A protein face rich in leucine, isoleucine and valine poses an awkward chemical problem: these side chains offer no hydrogen bonds, so a binder must recognize them largely by shape while accommodating the charged groups nearby. The target here, the resolvase/invertase-type recombinase catalytic domain of a protein from Bacillota, presented such a face. The effects on binding were judged by computer modelling, so every structure and outcome below was calculated rather than measured.

The target sequence was: MQKLKMAAYCRVSTDQEEQLLSYENQVNYYTNYISENPLYEYAGTYADEGISGTNTKKRDEFNRMIADCRAGKIDMIITKSISRFARNTLDCLNYVRELKDLGIGIIFEKENINNLRAKGEVLLTILSSLAQDESRSIS

The starting design, a 68-residue minibinder, was: DPEVEYMARRVLANADRLLKMVKRHPEYLEQLIDVTFSLTIQTESPEDAERLEEVLRELEKIKEEINQ

Predicted structure:
Amino acid sequence: MQKLKMAAYCRVSTDQEEQLLSYENQVNYYTNYISENPLYEYAGTYADEGISGTNTKKRDEFNRMIADCRAGKIDMIITKSISRFARNTLDCLNYVRELKDLGIGIIFEKENINNLRAKGEVLLTILSSLAQDESRSIS
Amino acid sequence: DPEVEYMARRVLANADRLLKMVKRHPEYLEQLIDVTFSLTIQTESPEDAERLEEVLRELEKIKEEINQ
């Protein structure tokens, strides 16, 4: 059984003085994270300028990463957050579905998508607040 | 996963009420987006996934309106 090829997607600061440090720190972080897990093989770091997946004219590295996914060079993507990866959660959903069809997983470090206990507690809190909110609306 | 399907049905059963509440109480907006997105990806029901995506679309619209 072969190791899963894991790539990292990140953004780097648009401040030129901080850009190299941000890139080097993120490359070091993800290289160590991936190397510590025997299931994974490092497939590279793809980095675009410091814009949170929103209206930039350039997502050249993102597009290159997707092309490498389609070519079978990547089995898993890790990125810090949804906002680094996509313009919004709908945009993210479309990519997640495309990658799933290719058999490729995504890890979002900030969002605990698979932590059902935490999601359930948040939902219970929101639903409990719903009834209270509606009671306050009545004059 | 039965937990996922249960939570999905709770969100869908309360969708209109939840959308009204987050307009008045935007402090819940990001949490509700996070839960709805997670459920959309994880549910095994294509029908529920489509309905959850519609809820997510409305939530993102509210987020855009707040950020203006």
């Amino acid at each position: 059984m072969q190791k899963l090829k894991m790539a990292a997607y990140c953004r780097v600061s648009t401040d030129q003085e901080e850009q190299l440090l941000s890139y080097e720190n993120q490359v070091n972080y993800y290289t160590n994270y991936i190397s510590e897990n025997p299931l994974y093989e490092y497939a590279g770091t793809y980095a675009d300028e410091g814009i949170s997946g929103t209206n930039t004219k350039k997502r050249d590295e993102f597009n290159r990463m997707i092309a490498d996914c389609r070519a079978g060079k990547i089995d898993m993507i890790i990125t810090k957050s949804i906002s680094r990866f996509a313009r919004n959660t709908l945009d993210c959903l479309n990519y997640v579905r495309e990658l799933k069809d290719l058999g490729i997983g995504i890890i979002f470090e900030k969002e605990n998508i698979n932590n059902l206990r935490a999601k359930g507690e948040v939902l219970l809190t929101i639903l409990s607040s719903l009834a209270q909110d509606e009671s306050r609306s009545i004059s | 996963d039965p937990e996922v399907e249960y939570m999905a049905r709770r969100v869908l059963a309360n969708a209109d009420r939840l959308l009204k509440m987050v307009k008045r109480h935007p402090e819940y907006l990001e949490q509700l987006i996070d839960v709805t997105f997670s459920l959309t990806i994880q549910t095994e029901s294509p029908e529920d996934a489509e309905r959850l995506e519609e809820v997510l679309r409305e939530l993102e619209k509210i987020k855009e309106e707040i950020n203006q």

Residue numbers above 68 always belong to the target, and all others to the binder. The binder's first helix ran along target L116, L123, L127 and L130, ending near D133 and E134. Its second helix reached from target V122 and I126 across to I82, T89, C92, L93 and I113, and its third lay against T89, L90 and R97. Each step was built on, and compared with, the best design up to that point, called the current lead.

The first step, L18I+V35L+F37H, was strongly disfavored by the calculation. Binder F37, on the second helix, had nestled among target I82, T89, C92, L93 and I113, and the smaller, more polar histidine lost I82 and I113. Along the same helix, L35 traded V122 and L123 for L116 and G120, while I18 on the first helix traded L130 for L124. The whole pose shifted, suggesting that even conservative substitutions can alter how helices fit together.

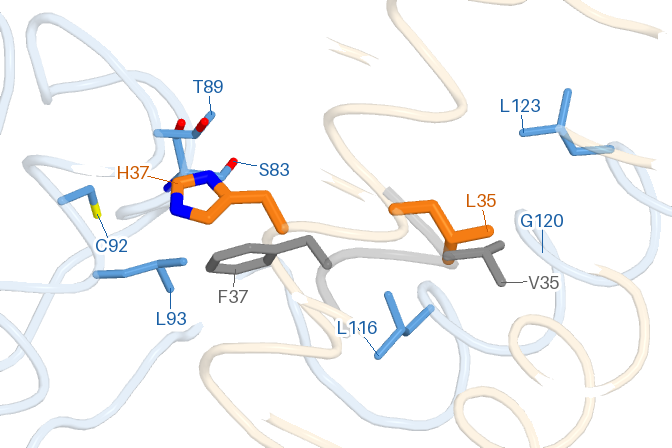
F37H and V35L are shown near target T89, C92, L93, L116 and G120, with old side chains in gray, new ones in orange and target residues in blue. Dashes in these pictures mark polar contacts in a single prediction; the description keeps to bonds found in a majority of the models.

R10H+L18A+S38N was predicted to bind more weakly. Alanine 18 only grazed target L127, where leucine had covered L127 and L130, and H10 moved from L127 to L124. On the second helix, N38 rested on L116 in place of the serine's hydrogen bond to the I113 backbone. The pose moved again, with binder M7 and V11 leaving L123.

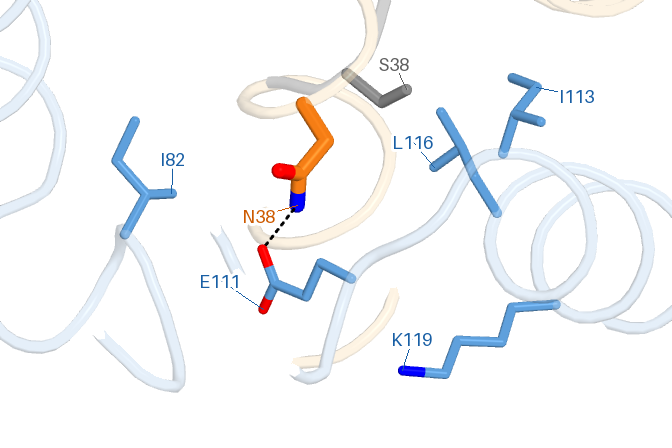
S38N is shown with target I113, L116 and K119.

The calculation also disfavored H25R+F37M. In the loop after the first helix, R25 replaced the histidine's hydrogen bond and packing against target D133 with a salt bridge. M37 kept most of the phenylalanine's neighbors but lost I113. A flexible chain may fill that hollow less completely than a ring, although the loop substitution could have contributed too.

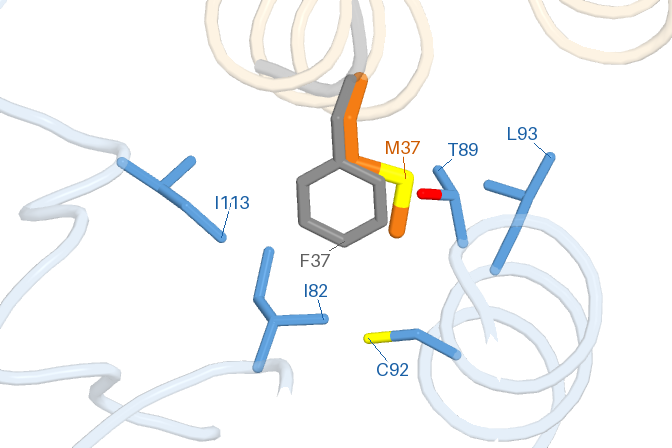
F37M is shown among target I82, T89, C92, L93 and I113.

With L18Y+L32Y+F37V, predicted binding became much weaker. No reliable pose emerged, leaving only the old contacts to reason from. Binder L18 had lain on target L127 and L130, and L32 of the second helix on I126. Tyrosines may have crowded these sites, while valine was probably too short to replace F37.

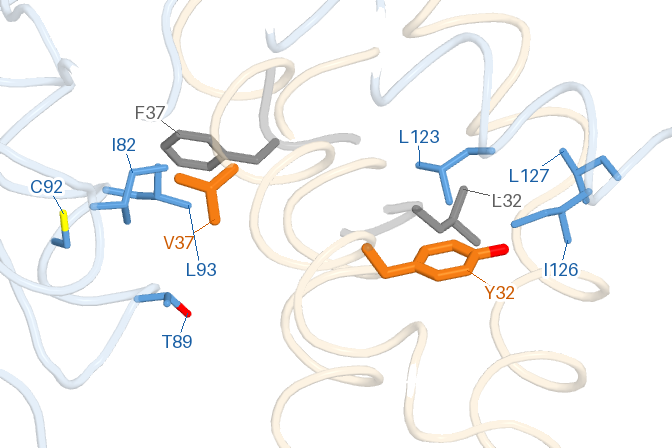
F37V and L32Y are shown with target I82, C92, L93 and I126.

L18V+E53L was heavily disfavored as well, and the model could not place the binder with confidence. Valine shortened the side chain that had reached target L127 and L130. On the third helix, E53 had leaned on L93 while forming a salt bridge with R97; leucine could in principle imitate the packing, but could not pair with the charge.

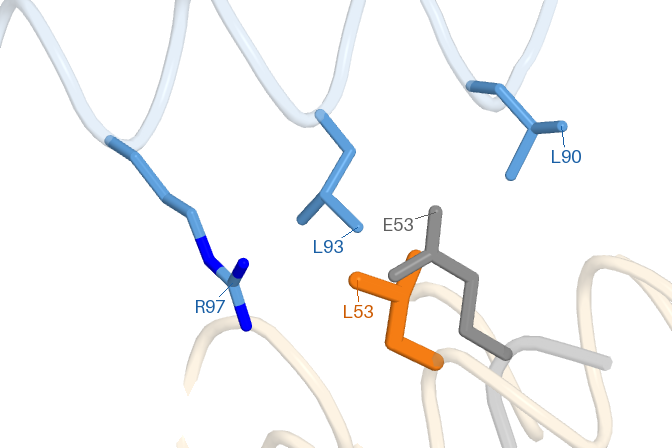
E53L is shown with target L90, L93 and R97.

Next came D34N+A49D, which was predicted to bind more tightly and became the current lead. On the third helix, A49 had hardly reached target R97, whereas D49 formed a salt bridge with it alongside binder E53. On the second helix, N34 gave up the aspartate's salt bridge to K119 and only brushed E111 and K119, while binder I41 gained I113. The new pairing with R97 was a plausible source of the gain, as was removing a negative charge near E111, but the two were not separated.

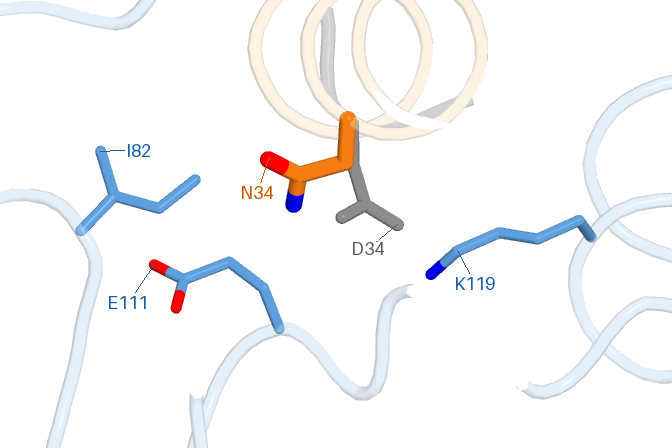
D34N is shown with target I82, E111 and K119.

The calculation favored M21F+Y28K+N34V, making it the current lead, with D49 retained. Near the end of the first helix, F21 met the same target residues as methionine, S129, L130 and D133, perhaps with a broader, more rigid surface. V34 now packed against E111. Binder K28, on the second helix, lost the tyrosine's hydrogen bond to S129, so that bond was evidently dispensable in this combination. Elsewhere, binder M7 gained L116 and N14 lost L130.

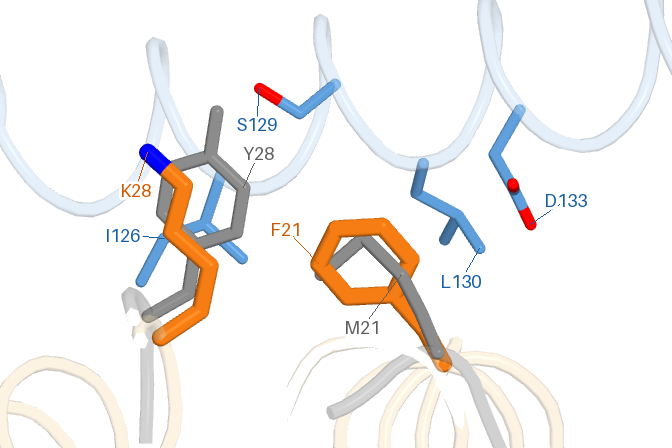
M21F and Y28K are shown with target I126, S129, L130 and D133.

I33P+E60M was predicted to bind far more weakly, and no dependable pose was found. Binder I33 had rested on target T89, and proline, lacking a backbone NH, may have distorted the second helix. E60 on the third helix had hydrogen-bonded to both the backbone and side chain of T89 while lying on L90. Methionine could not be expected to reproduce those bonds.

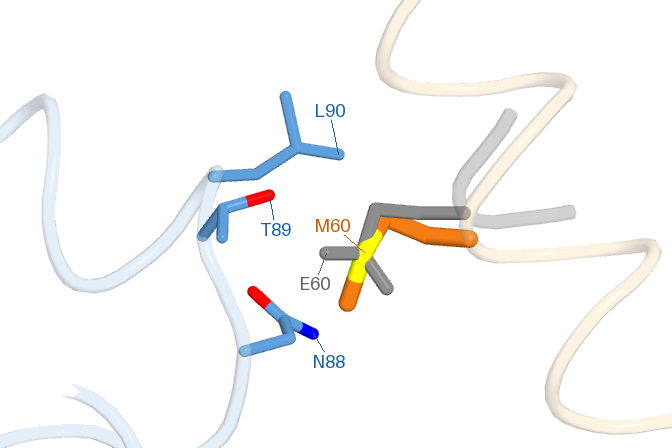
E60M, laid onto the earlier design's pose, is shown with target N88, T89 and L90.

F21L+E53R+R57K was disfavored by the calculation. L21 kept the ring's partners, and K57 on the third helix still lay on target L90. The clearest difference was at binder position 53, where arginine stayed on L93 and gained a hydrogen bond to N94, but put a positive charge beside R97 in place of the salt bridge. Repulsion was a likely cost, though not one tested alone.

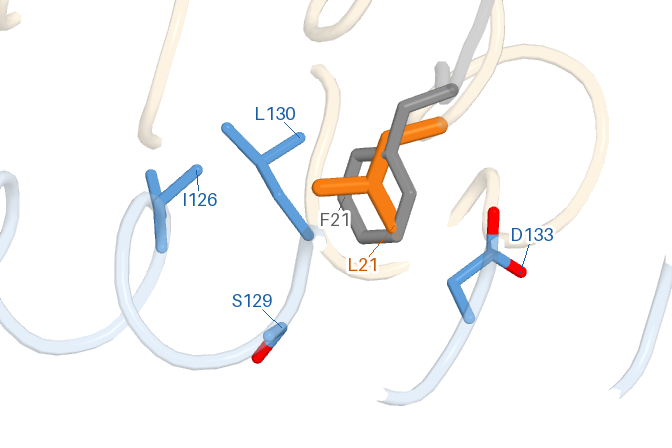
F21L is shown with target I126, S129, L130 and D133.

For D1Q+L56A+R57M, the prediction was much weaker binding. Binder L56 had covered target T89 and L90 from the third helix, and alanine scarcely reached L90. Binder I33 also lost T89 and E60 lost L90, as though the surrounding packing had loosened. M57 maintained the arginine's contact with L90, and the terminal residue went from grazing L116 to having no steady partner.

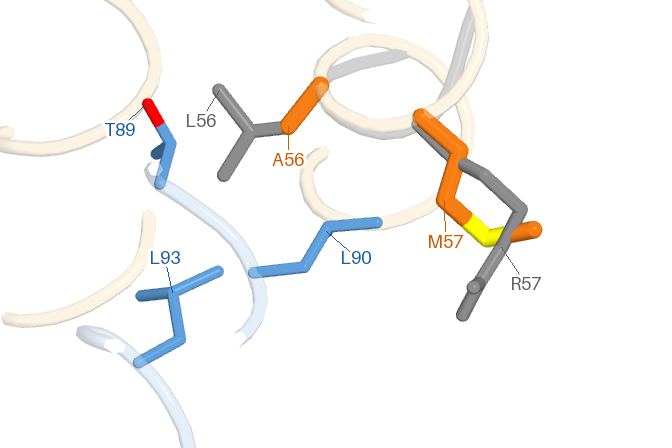
L56A and R57M are shown with target T89, L90 and L93.

The calculation strongly disfavored F37Q+L56H and produced no trustworthy pose. Both original binder residues had packed on target T89, with F37 extending toward I82 and I113 and L56 toward L90. Burying polar groups on this largely nonpolar patch would probably strip them of water without offering enough hydrogen bonds in return.

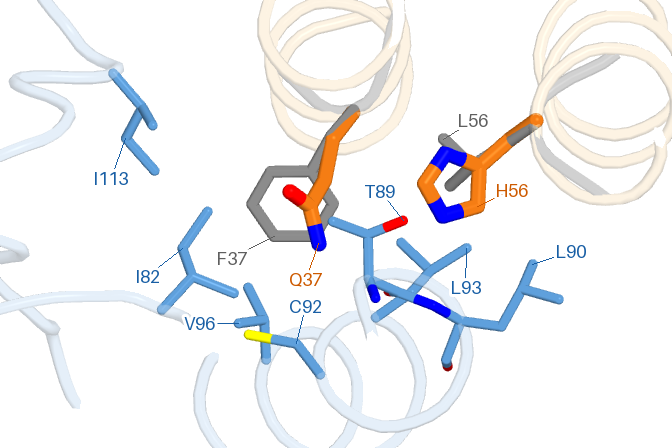
F37Q and L56H, laid onto the earlier design's pose, are shown with target I82, T89, L90, L93 and I113.

V35K+D49P+E53D was likewise predicted to bind much more weakly. Valine had sat on target V122 and L123, a poor environment for a charge, and lysine lay on I126 instead. P49 lost the salt bridge to R97, while the shorter D53 kept its own but no longer reached L93. The pose shifted, and the first helix lost contacts with L116 and L127.

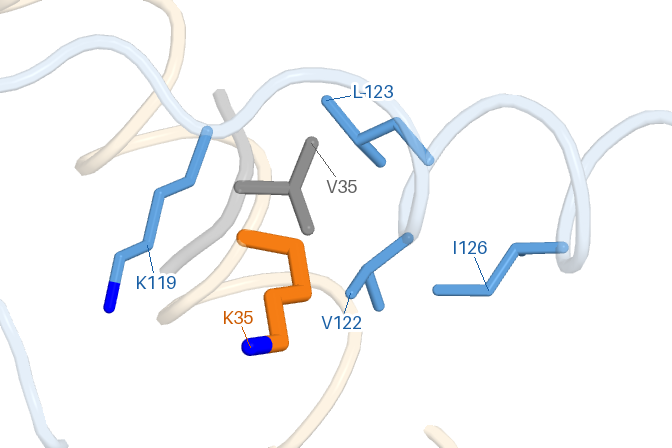
V35K is shown with target K119, V122, L123 and I126.

Weaker binding was also predicted for R17F+F21Y. On the first helix, F17 spread over target I126, L127 and L130 but sacrificed the arginine's salt bridge with E134. Y21 left S129, L130 and D133 for I126, and binder H25 lost its hydrogen bond to D133. The added nonpolar contact apparently did not make up for disturbing this acidic edge.

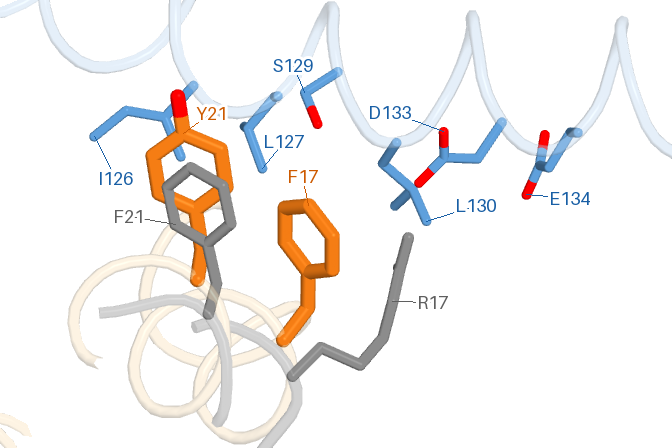
F21Y and R17F are shown with target I126, L127, S129, L130, D133 and E134.

M7L+D49E+L56S was disfavored by the calculation. L7 preserved the methionine's contacts with target L116 and L123 and added G120, and E49 still paired with R97. Serine 56, like alanine before it, lost T89 and made only glancing contact with L90, which made it the likeliest cause. Binder E30 also came close to the like charge of E111.

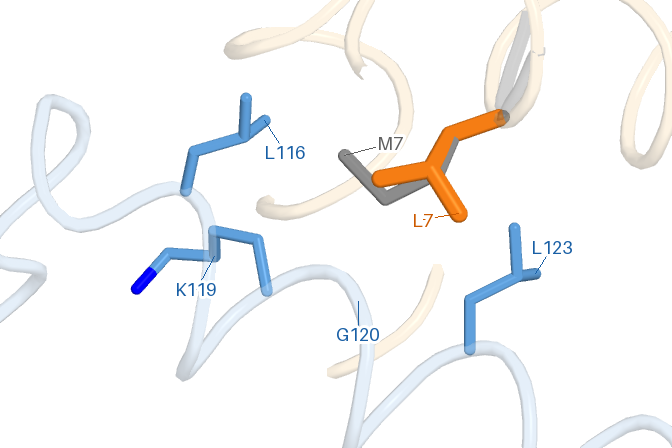
M7L is shown with target L116, K119, G120 and L123.

Predicted binding fell sharply with L32M+F37H, and the binder's placement was uncertain. Methionine might have replaced leucine against target I126, but histidine again put polar atoms where F37 had met I82, L93 and I113. The poor result of both designs containing H37 cast suspicion on it, without clearing M32.

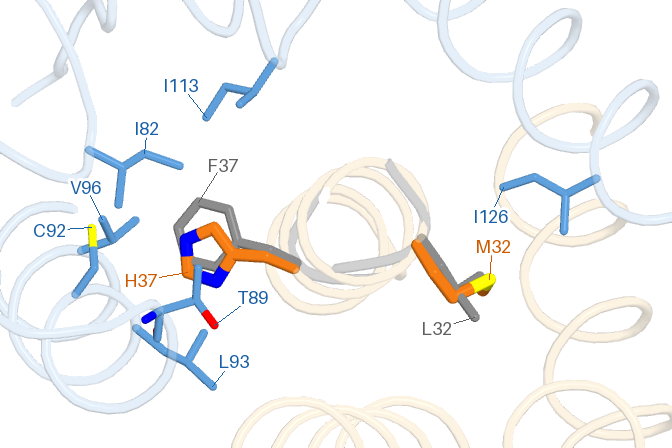
F37H and L32M, laid onto the earlier design's pose, are shown with target I82, C92, L93, I113 and I126.

Q31M+V35R was strongly disfavored by the calculation. On the second helix, M31 added target I126 to the glutamine's contact with V122. R35 kept V122 and L123, reached I126 and hydrogen-bonded to the E111 backbone. These gains did not explain the result. Partial burial of the arginine's charge may have been costly, and binder V4 and M7 lost L116 while I41 lost I113.

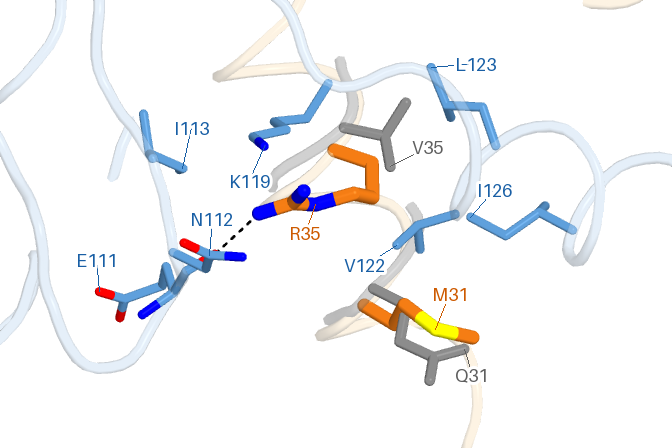
V35R and Q31M are shown with target E111, V122, L123 and I126.

The best design overall therefore carried M21F+Y28K+D34V+A49D relative to the start, with position 34 having passed through asparagine. It was predicted to bind far more tightly than the starting design, and its interface was modelled with confidence.

Its sequence was: DPEVEYMARRVLANADRLLKFVKRHPEKLEQLIVVTFSLTIQTESPEDDERLEEVLRELEKIKEEINQ

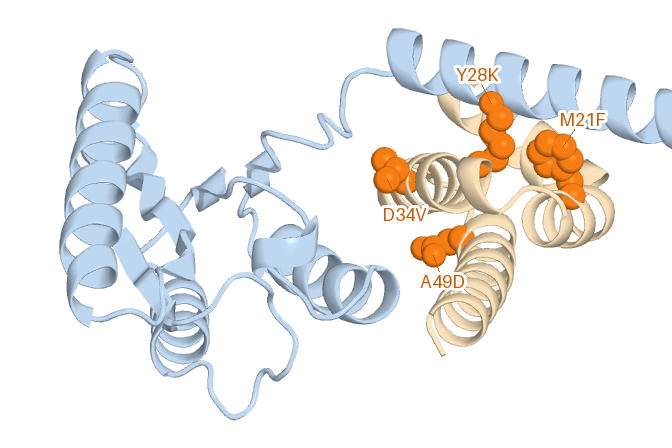
The final complex is shown with the target in pale blue, the binder in pale orange and the side chains that differ from the start as orange spheres.

Taken together, the predictions favored a closely fitted nonpolar center: binder F37 among target I82, T89, C92, L93 and I113, a compact V35 on V122 and L123, and leucines at 18, 32 and 56 against L130, I126 and T89/L90, respectively. Every design that replaced one of these fared worse, although substitutions always came in groups, so individual contributions remained inferred.

Around that center, the predictions favored acidic side chains at binder positions 49 and 53 facing target R97, E60 hydrogen-bonded to T89, and R17 and H25 meeting E134 and D133. The best design also placed phenylalanine at 21 over L130 and an uncharged valine at 34 beside E111. The features to avoid, by these calculations, were polar or smaller residues at 37 and 56, reshaping of L18, a positive charge at 35 or next to target R97, and proline within the contacting helices.